Changing an antibody Fv against a bacterial DUF1830 domain-containing protein

The target is a bacterial DUF1830 domain-containing protein: MSLGCCSYRNDDDRMVILRCFGSDGFYLERVIFPFEVLNFVAPPEAEVEIWSHSIGSPELVATHPIRELVAPEPAELVNSN

The starting antibody and first baseline, with its heavy and light chains each numbered sequentially: VH: QVQLQESGPGLVKPSETLSLTCTVSGFSVKDASLHWVRQAPGKGLEWLGVIRYGEPATYNTPFTSRLTISVDTSKNQFSLKLSSVTAADTAVYYCARRSNFVILHWGQGTLVTVSS VL: EIVLTQSPDFQSVTPKEKVTITCRASQSVSNQLHWYQQKPDQSPKLLIKHVSTLLSGIPSRFSGSGSGTDFTLTINSLEAEDAATYYCQQKRPSYYTFGQGTKLEIK

Computed backbone of the complex, before any changes:
């Protein structure tokens, strides 16, 4: 399982649930508070779902292939020699 | 009650900078996704960009070199500056707020005419 | 870039008739497809979010459907106040696009 660095920003004034599905049983579920960023790792072929948090029936509010959420790995910049 | 109101000069000369302010009430600009959208006379809606306080704005690609969106938390306002304007920038300019996963609240719009 | 193409651009319609407006996306969008109404000299008003969810206060004669690249706004019994321009709109991921608009006029 090859994992890459990813980032998702909740651009809304409501809490959301991120669900990420990948091959070989990869699964991630995280709550993201309003306007917060989630940094995570996922396989390159994964799909992300964004769900509303509501009383009763949660609602799917977005999907993203993981390629739309790729972010640079922050620790790599300090070790060039 | 959420309200947004655009203000600024209605007439701007070519090559100058168009400057607009959106004054809001019923929410804080610190806690919002804040948008500008324009509409040329007789034409459709054109999204210009979005800003969230504390982060760089995102702009529609044709405007990245001319457009600045900024937030003034002390006045609970956000603003638009569009440099080097031409007659093609004549439009009604709307400010708007994203809420509940959509652009939901809109100002009334202000017409800006670019003319000599 | 995702382009939204509406059809028709303009339609002259008779009250009480059913009206259908289509929106086609150049790439698949998920349920991030919304419909706005704009009456002359007014700001846009959100009618339907996420393809089919009617906003509070919007008459039930409005409905939305579709998936993937093809979406439809339906007005089941047109009223005179429905004369307006209608826009579809999508978001992916931080970039927003409107369709070119469909203007409805009353015969």
């Amino acid at each position: 399982m090859s994992l890459g660095c990813c980032s998702y920003r909740n651009d809304d004034d409501r809490m959301v649930i991120l669900r990420c599905f990948g091959s070989d049983g990869f699964y991630l579920e995280r709550v993201i508070f309003p306007f917060e960023v989630l940094n995570f790792v996922a396989p390159p072929e994964a799909e992300v779902e964004i769900w509303s948090h509501s009383i009763g029936s949660p609602e799917l509010v977005a999907t993203h292939p993981i390629r739309e959420l790729v972010a640079p790995e922050p620790a790599e910049l300090v070790n060039s020699n | 009650q959420v309200q947004l109101q655009e203000s600024g000069p209605g007439l701007v000369k070519p090559s100058e900078t168009l400057s607009l302010t959106c004054t809001v009430s019923g929410f804080s600009v610190k806690d919002a996704s804040l948008h500008w959208v324009r509409q040329a006379p007789g034409k459709g809606l054109e999204w210009l960009g979005v800003i969230r306080y504390g982060e760089p704005a995102t702009y529609n690609t044709p405007f990245t070199s001319r457009l600045t969106i900024s937030v003034d938390t002390s006045k609970n306002q956000f603003s638009l500056k569009l440099s080097s304007v031409t007659a093609a920038d004549t439009a009604v300019y709307y400010c708007a707020r994203r809420s509940n996963f959509v652009i939901l609240h809109w100002g009334q719009g202000t017409l800006v005419t670019v003319s000599s | 870039e995702i382009v939204l193409t509406q059809s028709p651009d303009f339609q002259s319609v008779t009250p009480k008739e059913k009206v259908t407006i289509t929106c086609r996306a150049s790439q698949s969008v998920s349920n991030q497809l919304h419909w706005y109404q704009q009456k002359p000299d007014q700001s846009p008003k959100l009618l339907i979010k996420h393809v089919s969810t009617l906003l509070s206060g919007i008459p039930s004669r409005f409905s939305g459907s579709g998936s993937g690249t093809d979406f439809t706004l339906t007005i089941n019994s047109l009223e005179a106040e429905d004369a307006a321009t209608y826009y579809c709109q999508q978001k992916r991921p931080s970039y927003y696009t409107f369709g070119q608009g469909t203007k409805l006029e009353i015969k």

All structures and binding outcomes here are computed predictions, not laboratory measurements.

Step 1. Suppose heavy p.Asn100Glu, light p.Gln32Glu and light p.Arg92His are present. Does the antibody become a poorer binder?

Prediction: No, about as good as before, and the baseline stays. Heavy residue 100 keeps its backbone hydrogen bond to target Asp12 but loses the one to Asp13. Light Glu32 adds packing against target Val61, while light His92 replaces a salt bridge to target Glu68 with a hydrogen bond and packing. Gains and losses may cancel.

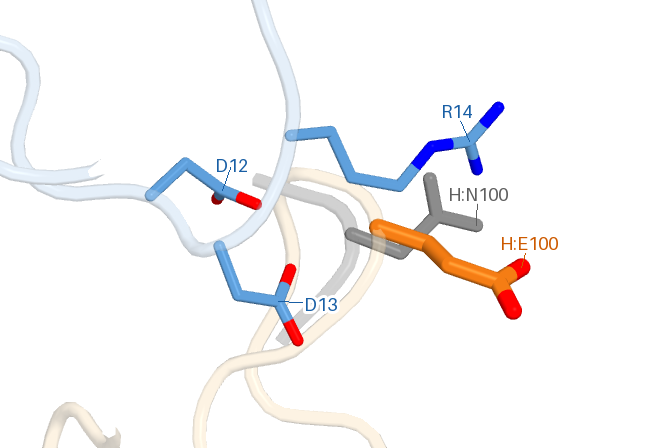
Heavy p.Asn100Glu near target Asp12, Asp13 and Arg14, with the old side chain gray, the new one orange and target residues blue. Here and below, any dashes link polar atoms that lie close in one sampled model; only those that persist from model to model count as bonds in the text.

Step 2. Is light p.His50Leu worth synthesizing for tighter binding?

Prediction: Probably not; binding looks unchanged, and the baseline stays. Histidine rests against target Val61, whereas leucine only grazes it and Glu59. Small contact gains elsewhere may compensate.

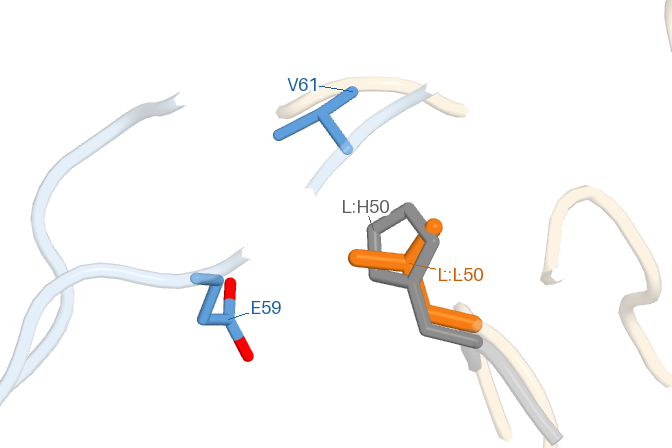
Light p.His50Leu near target Glu59 and Val61.

Step 3. Is heavy p.Ser99Thr beneficial, detrimental or neutral?

Prediction: Strongly beneficial, and it becomes the baseline. Both residues hydrogen-bond to target Asp13, and heavy Ser33 now meets target Phe35. Threonine's extra methyl group may steady the loop, though the contacts alone do not explain so large a gain.

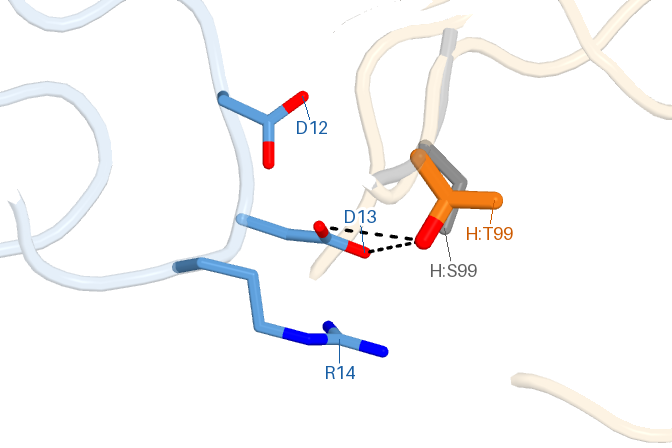
Heavy p.Ser99Thr near target Asp12, Asp13 and Arg14.

Step 4. Suppose heavy p.Phe101Ser is present. Does binding weaken?

Prediction: Yes, greatly, so phenylalanine stays. It lies against target Asp12, Arg14, Val16, Ser52 and Val61; with serine, the antibody cannot be placed reliably. A small polar side chain probably cannot fill this partly hydrophobic site.

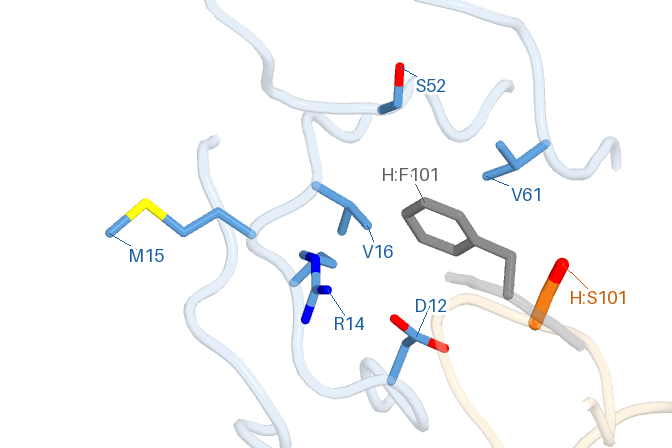
Heavy p.Phe101Ser, overlaid on the baseline pose, near target Asp12, Arg14, Val16, Ser52 and Val61.

Step 5. If tighter binding is the goal, is light p.Ser30Arg worth making?

Prediction: Yes, likely worth it, and it joins the baseline. Serine only rests against target Thr63. Arginine hydrogen-bonds to that residue, lies along target His64 and Pro65, and forms a salt bridge with target Glu47. Its reach and positive charge appear to suit this patch.

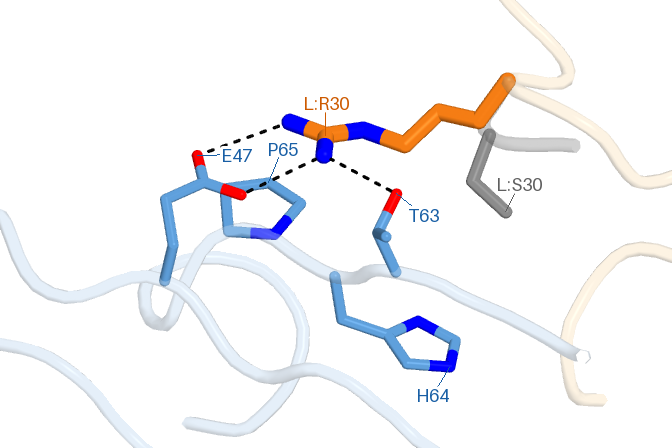
Light p.Ser30Arg near target Glu47, Thr63, His64 and Pro65.

Step 6. Which label fits heavy p.Ser33Asn: beneficial, detrimental or neutral?

Prediction: Detrimental, so serine stays. Asparagine keeps the contact with target Phe35 and adds a hydrogen bond to the target Asp11 backbone. However, light Arg30 loses its bridge to target Glu47, and light His50 its hydrogen bond to target Val61. The larger residue may shift the antibody's fit.

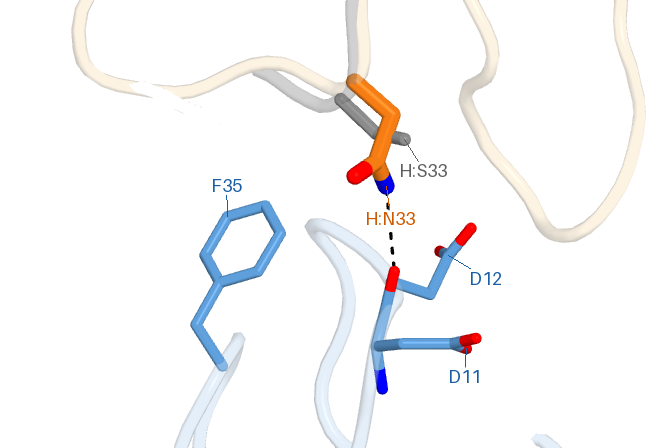
Heavy p.Ser33Asn near target Asp11, Asp12 and Phe35.

Step 7. With heavy p.Arg97Leu, is the antibody a poorer binder?

Prediction: Yes, a far poorer one, and the change is dropped. Arginine forms a salt bridge with target Asp13, while uncharged leucine makes no lasting contact. Heavy Arg98 also loses its bridge to target Asp11, suggesting a wider loosening around this acidic loop.

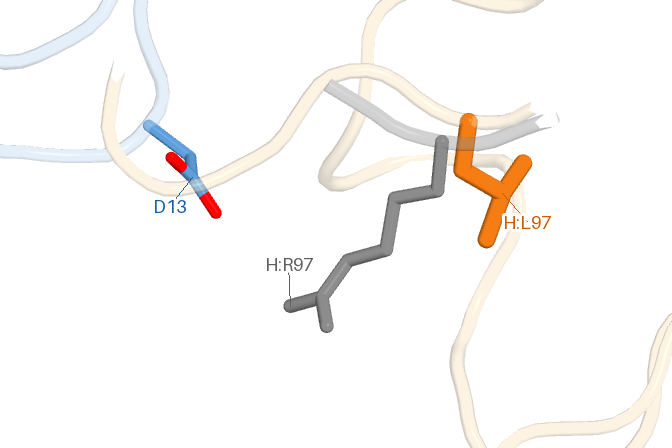
Heavy p.Arg97Leu near target Asp13.

Step 8. Is a variant with heavy p.Arg52Trp, light p.His50Thr and light p.Arg92Glu worth synthesizing?

Prediction: No, it probably binds much worse, and the baseline stays. Heavy Trp52 keeps contact with target Phe35 and adds packing against Arg9 and Asp11, but light Thr50 loses hold of target Val61. Light Glu92 gives up the salt bridge to target Glu68, which may now repel it. No single change can be assigned the blame.

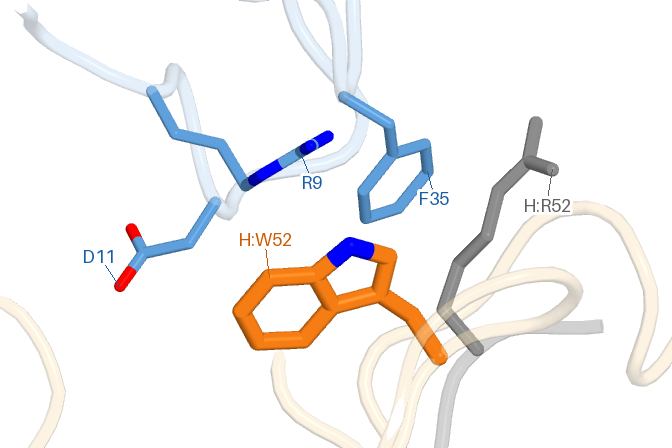
Heavy p.Arg52Trp near target Arg9, Asp11 and Phe35.

Step 9. Together, are heavy p.Asn100Arg, light p.Asn31Ile and light p.Gln32Glu beneficial, detrimental or neutral?

Prediction: Beneficial, and all three enter the baseline. Light Ile31 trades a hydrogen bond to the target Leu60 backbone for packing across target Leu60, Val61 and Ala62. Light Glu32 rests against target Ala62 instead of bonding to Val61. Heavy Arg100 exchanges a hydrogen bond to target Arg14 for a backbone bond to target Asp12, though its charge sits near that of Arg14. Covering the hydrophobic stretch may help, but the changes are not tested separately.

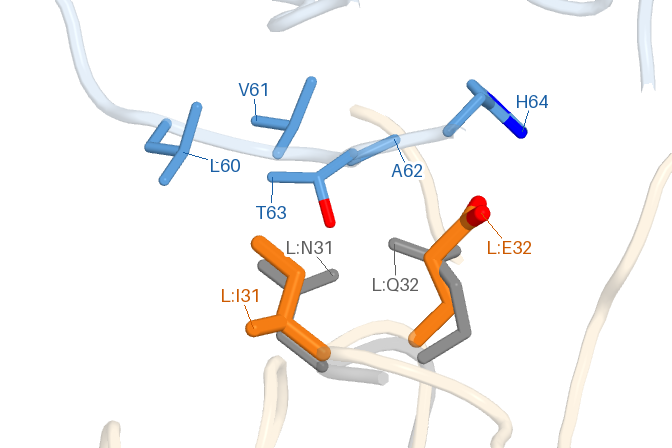
Light p.Asn31Ile and p.Gln32Glu near target Leu60 through His64.

Step 10. Suppose heavy p.Ser33Ala, light p.Arg30Leu and light p.Arg92Ile are present. Does binding suffer?

Prediction: Yes, severely, and none is kept. In the baseline, heavy Ser33 touches target Phe35, and light Arg30 and Arg92 pair with target Glu47 and Glu68. The variant has no dependable modelled placement, so its contacts are unknown. Removing both positive charges is a plausible cause.

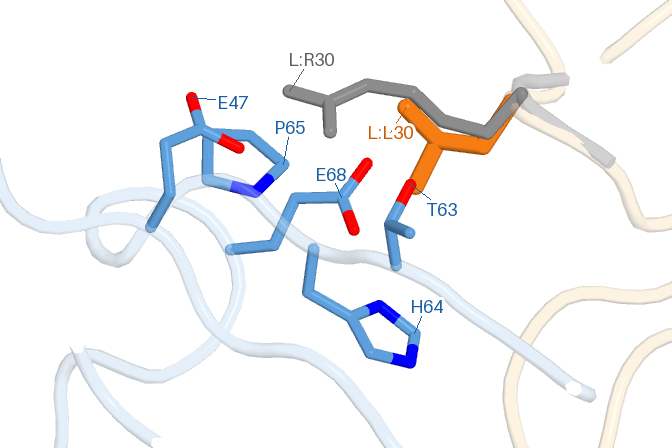
Light p.Arg30Leu, overlaid on the baseline pose, near target Glu47, Thr63, His64, Pro65 and Glu68.

Step 11. Is heavy p.Arg52Val worth making for tighter binding?

Prediction: Probably not; binding looks unchanged, so arginine stays. Valine keeps the contact with target Phe35 and removes a positive charge near target Arg9. That apparent repulsion seems to cost little.

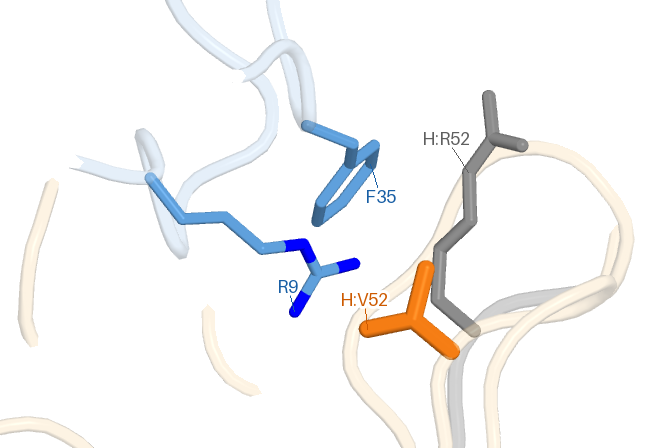
Heavy p.Arg52Val near target Arg9 and Phe35.

Step 12. Which label fits light p.Val29Ile: beneficial, detrimental or neutral?

Prediction: Neutral, and valine stays. Neither residue touches the target consistently. Elsewhere, light Ser94 gains a hydrogen bond to target Asp11 while light Arg92 loses one to target His64.

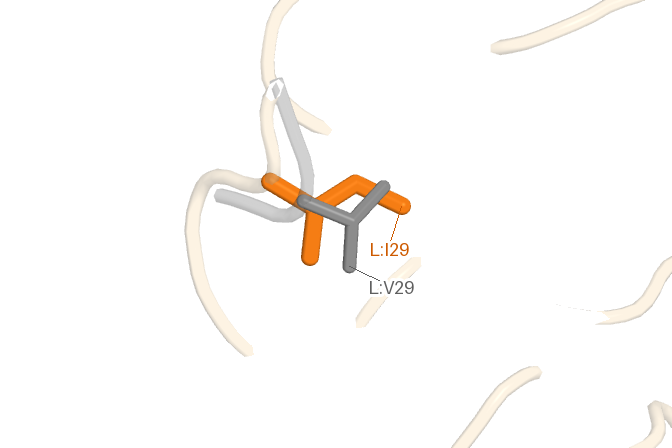
Light p.Val29Ile, with no target residue close enough to draw.

Step 13. Suppose heavy p.Arg98Lys is present. Is the antibody a poorer binder?

Prediction: No, about as good as before, and the baseline stays. Lysine preserves the hydrogen bond to the target Asp11 backbone and the salt bridge to target Asp12, adding a bridge to Asp11. Either long, positive side chain appears to serve.

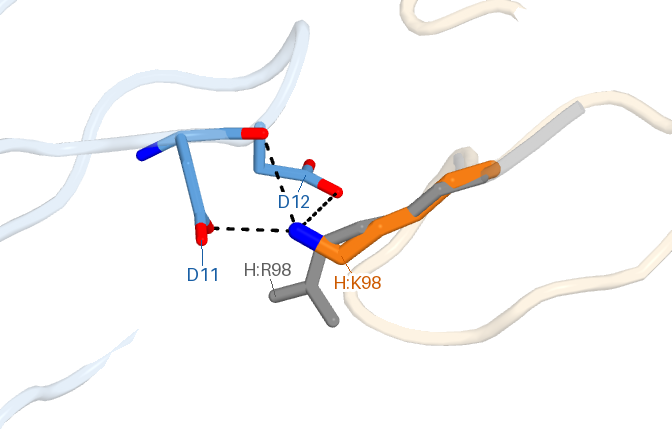
Heavy p.Arg98Lys near target Asp11 and Asp12.

Step 14. Is heavy p.Arg97His worth synthesizing for tighter binding?

Prediction: No, it probably binds far worse, so arginine stays. The salt bridge to target Asp13 disappears, and light Arg92 loses its hydrogen bonds to target Thr63 and His64. Like leucine, the shorter and mostly uncharged histidine seems unable to engage the aspartate.

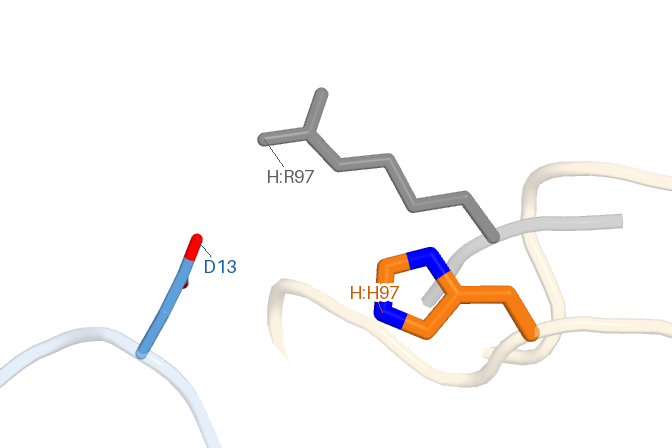
Heavy p.Arg97His near target Asp13.

Step 15. On its own, is light p.Arg30Leu beneficial, detrimental or neutral?

Prediction: Strongly detrimental, and it is dropped. Leucine can supply neither arginine's salt bridge to target Glu47 nor its hydrogen bond to target Thr63, and no reliable bound arrangement emerges. This change could account for the loss in step 10, although the other two there need not be harmless.

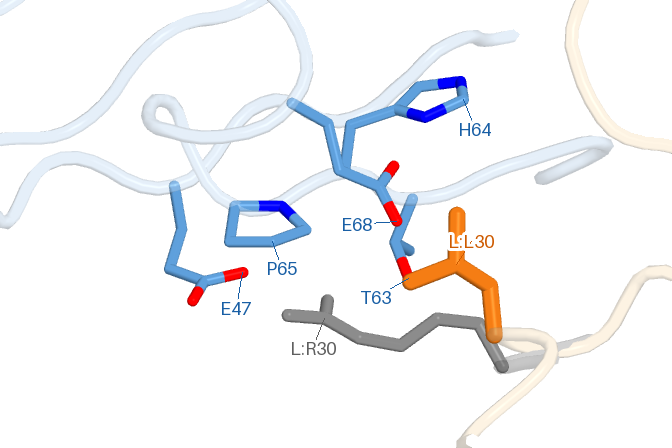
Light p.Arg30Leu, overlaid on the baseline pose, near target Glu47, Thr63, His64, Pro65 and Glu68.

Step 16. With light p.Arg30Lys, does the antibody become a poorer binder?

Prediction: Yes, a poorer one, so arginine stays. Lysine only brushes target Thr63 and Pro65 and misses the bridge to target Glu47. It costs less than leucine, suggesting that charge helps but arginine's reach and branched hydrogen-bonding tip matter too.

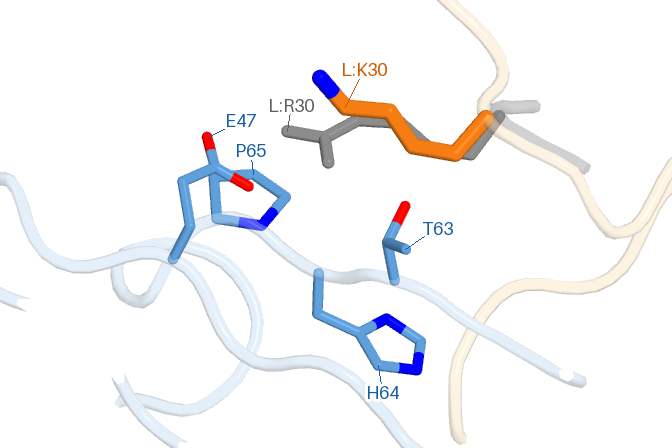
Light p.Arg30Lys near target Glu47, Thr63, His64 and Pro65.

Step 17. Is a variant with heavy p.Arg52Met, heavy p.Arg98His and light p.Arg92Tyr worth making?

Prediction: No, it probably binds worse, and the baseline stays. Heavy Met52 keeps contact with target Phe35 and adds packing against Arg9 and Asp11. Heavy His98 and light Tyr92 replace salt bridges to target Asp12 and Glu68, respectively, with hydrogen bonds and packing. The lost charge pairs may explain the decline, but their separate effects are unknown.

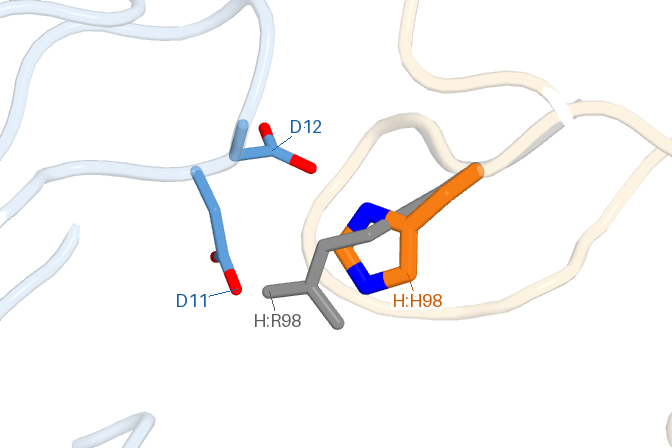
Heavy p.Arg98His near target Asp11 and Asp12.

The best design overall is the baseline from step 9, predicted to bind far better than the start. It carries heavy p.Ser99Thr and p.Asn100Arg with light p.Ser30Arg, p.Asn31Ile and p.Gln32Glu: VH: QVQLQESGPGLVKPSETLSLTCTVSGFSVKDASLHWVRQAPGKGLEWLGVIRYGEPATYNTPFTSRLTISVDTSKNQFSLKLSSVTAADTAVYYCARRTRFVILHWGQGTLVTVSS VL: EIVLTQSPDFQSVTPKEKVTITCRASQSVRIELHWYQQKPDQSPKLLIKHVSTLLSGIPSRFSGSGSGTDFTLTINSLEAEDAATYYCQQKRPSYYTFGQGTKLEIK

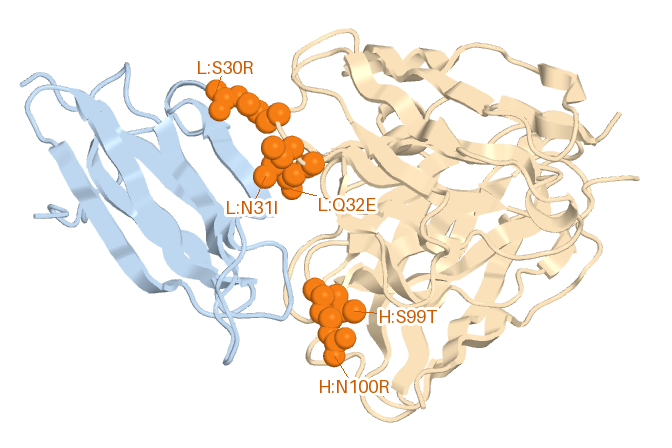
The whole final complex, with the target pale blue, the antibody pale orange and side chains that differ from the start as orange spheres.

The predictions favor positive side chains facing the target's acidic loop, Asp11 to Asp13: arginine at heavy 97, and arginine or lysine at heavy 98. Alongside them, they favor threonine at heavy 99 and phenylalanine at heavy 101, whose ring meets target Val16 and Val61.

On the light chain, they favor arginine at 30, reaching target Glu47 and Thr63. Isoleucine at light 31, over target Leu60 to Ala62, is supported only together with light Glu32 and heavy Arg100. Arginine at light 92, facing target Glu68, also rests on combined changes, and histidine is tolerated there in one combination. Valine at heavy 52, leucine at light 50 and isoleucine at light 29 make little predicted difference.

The predictions argue against serine at heavy 101, asparagine at heavy 33, and replacing arginine at heavy 97 or light 30, where even lysine at the latter falls short.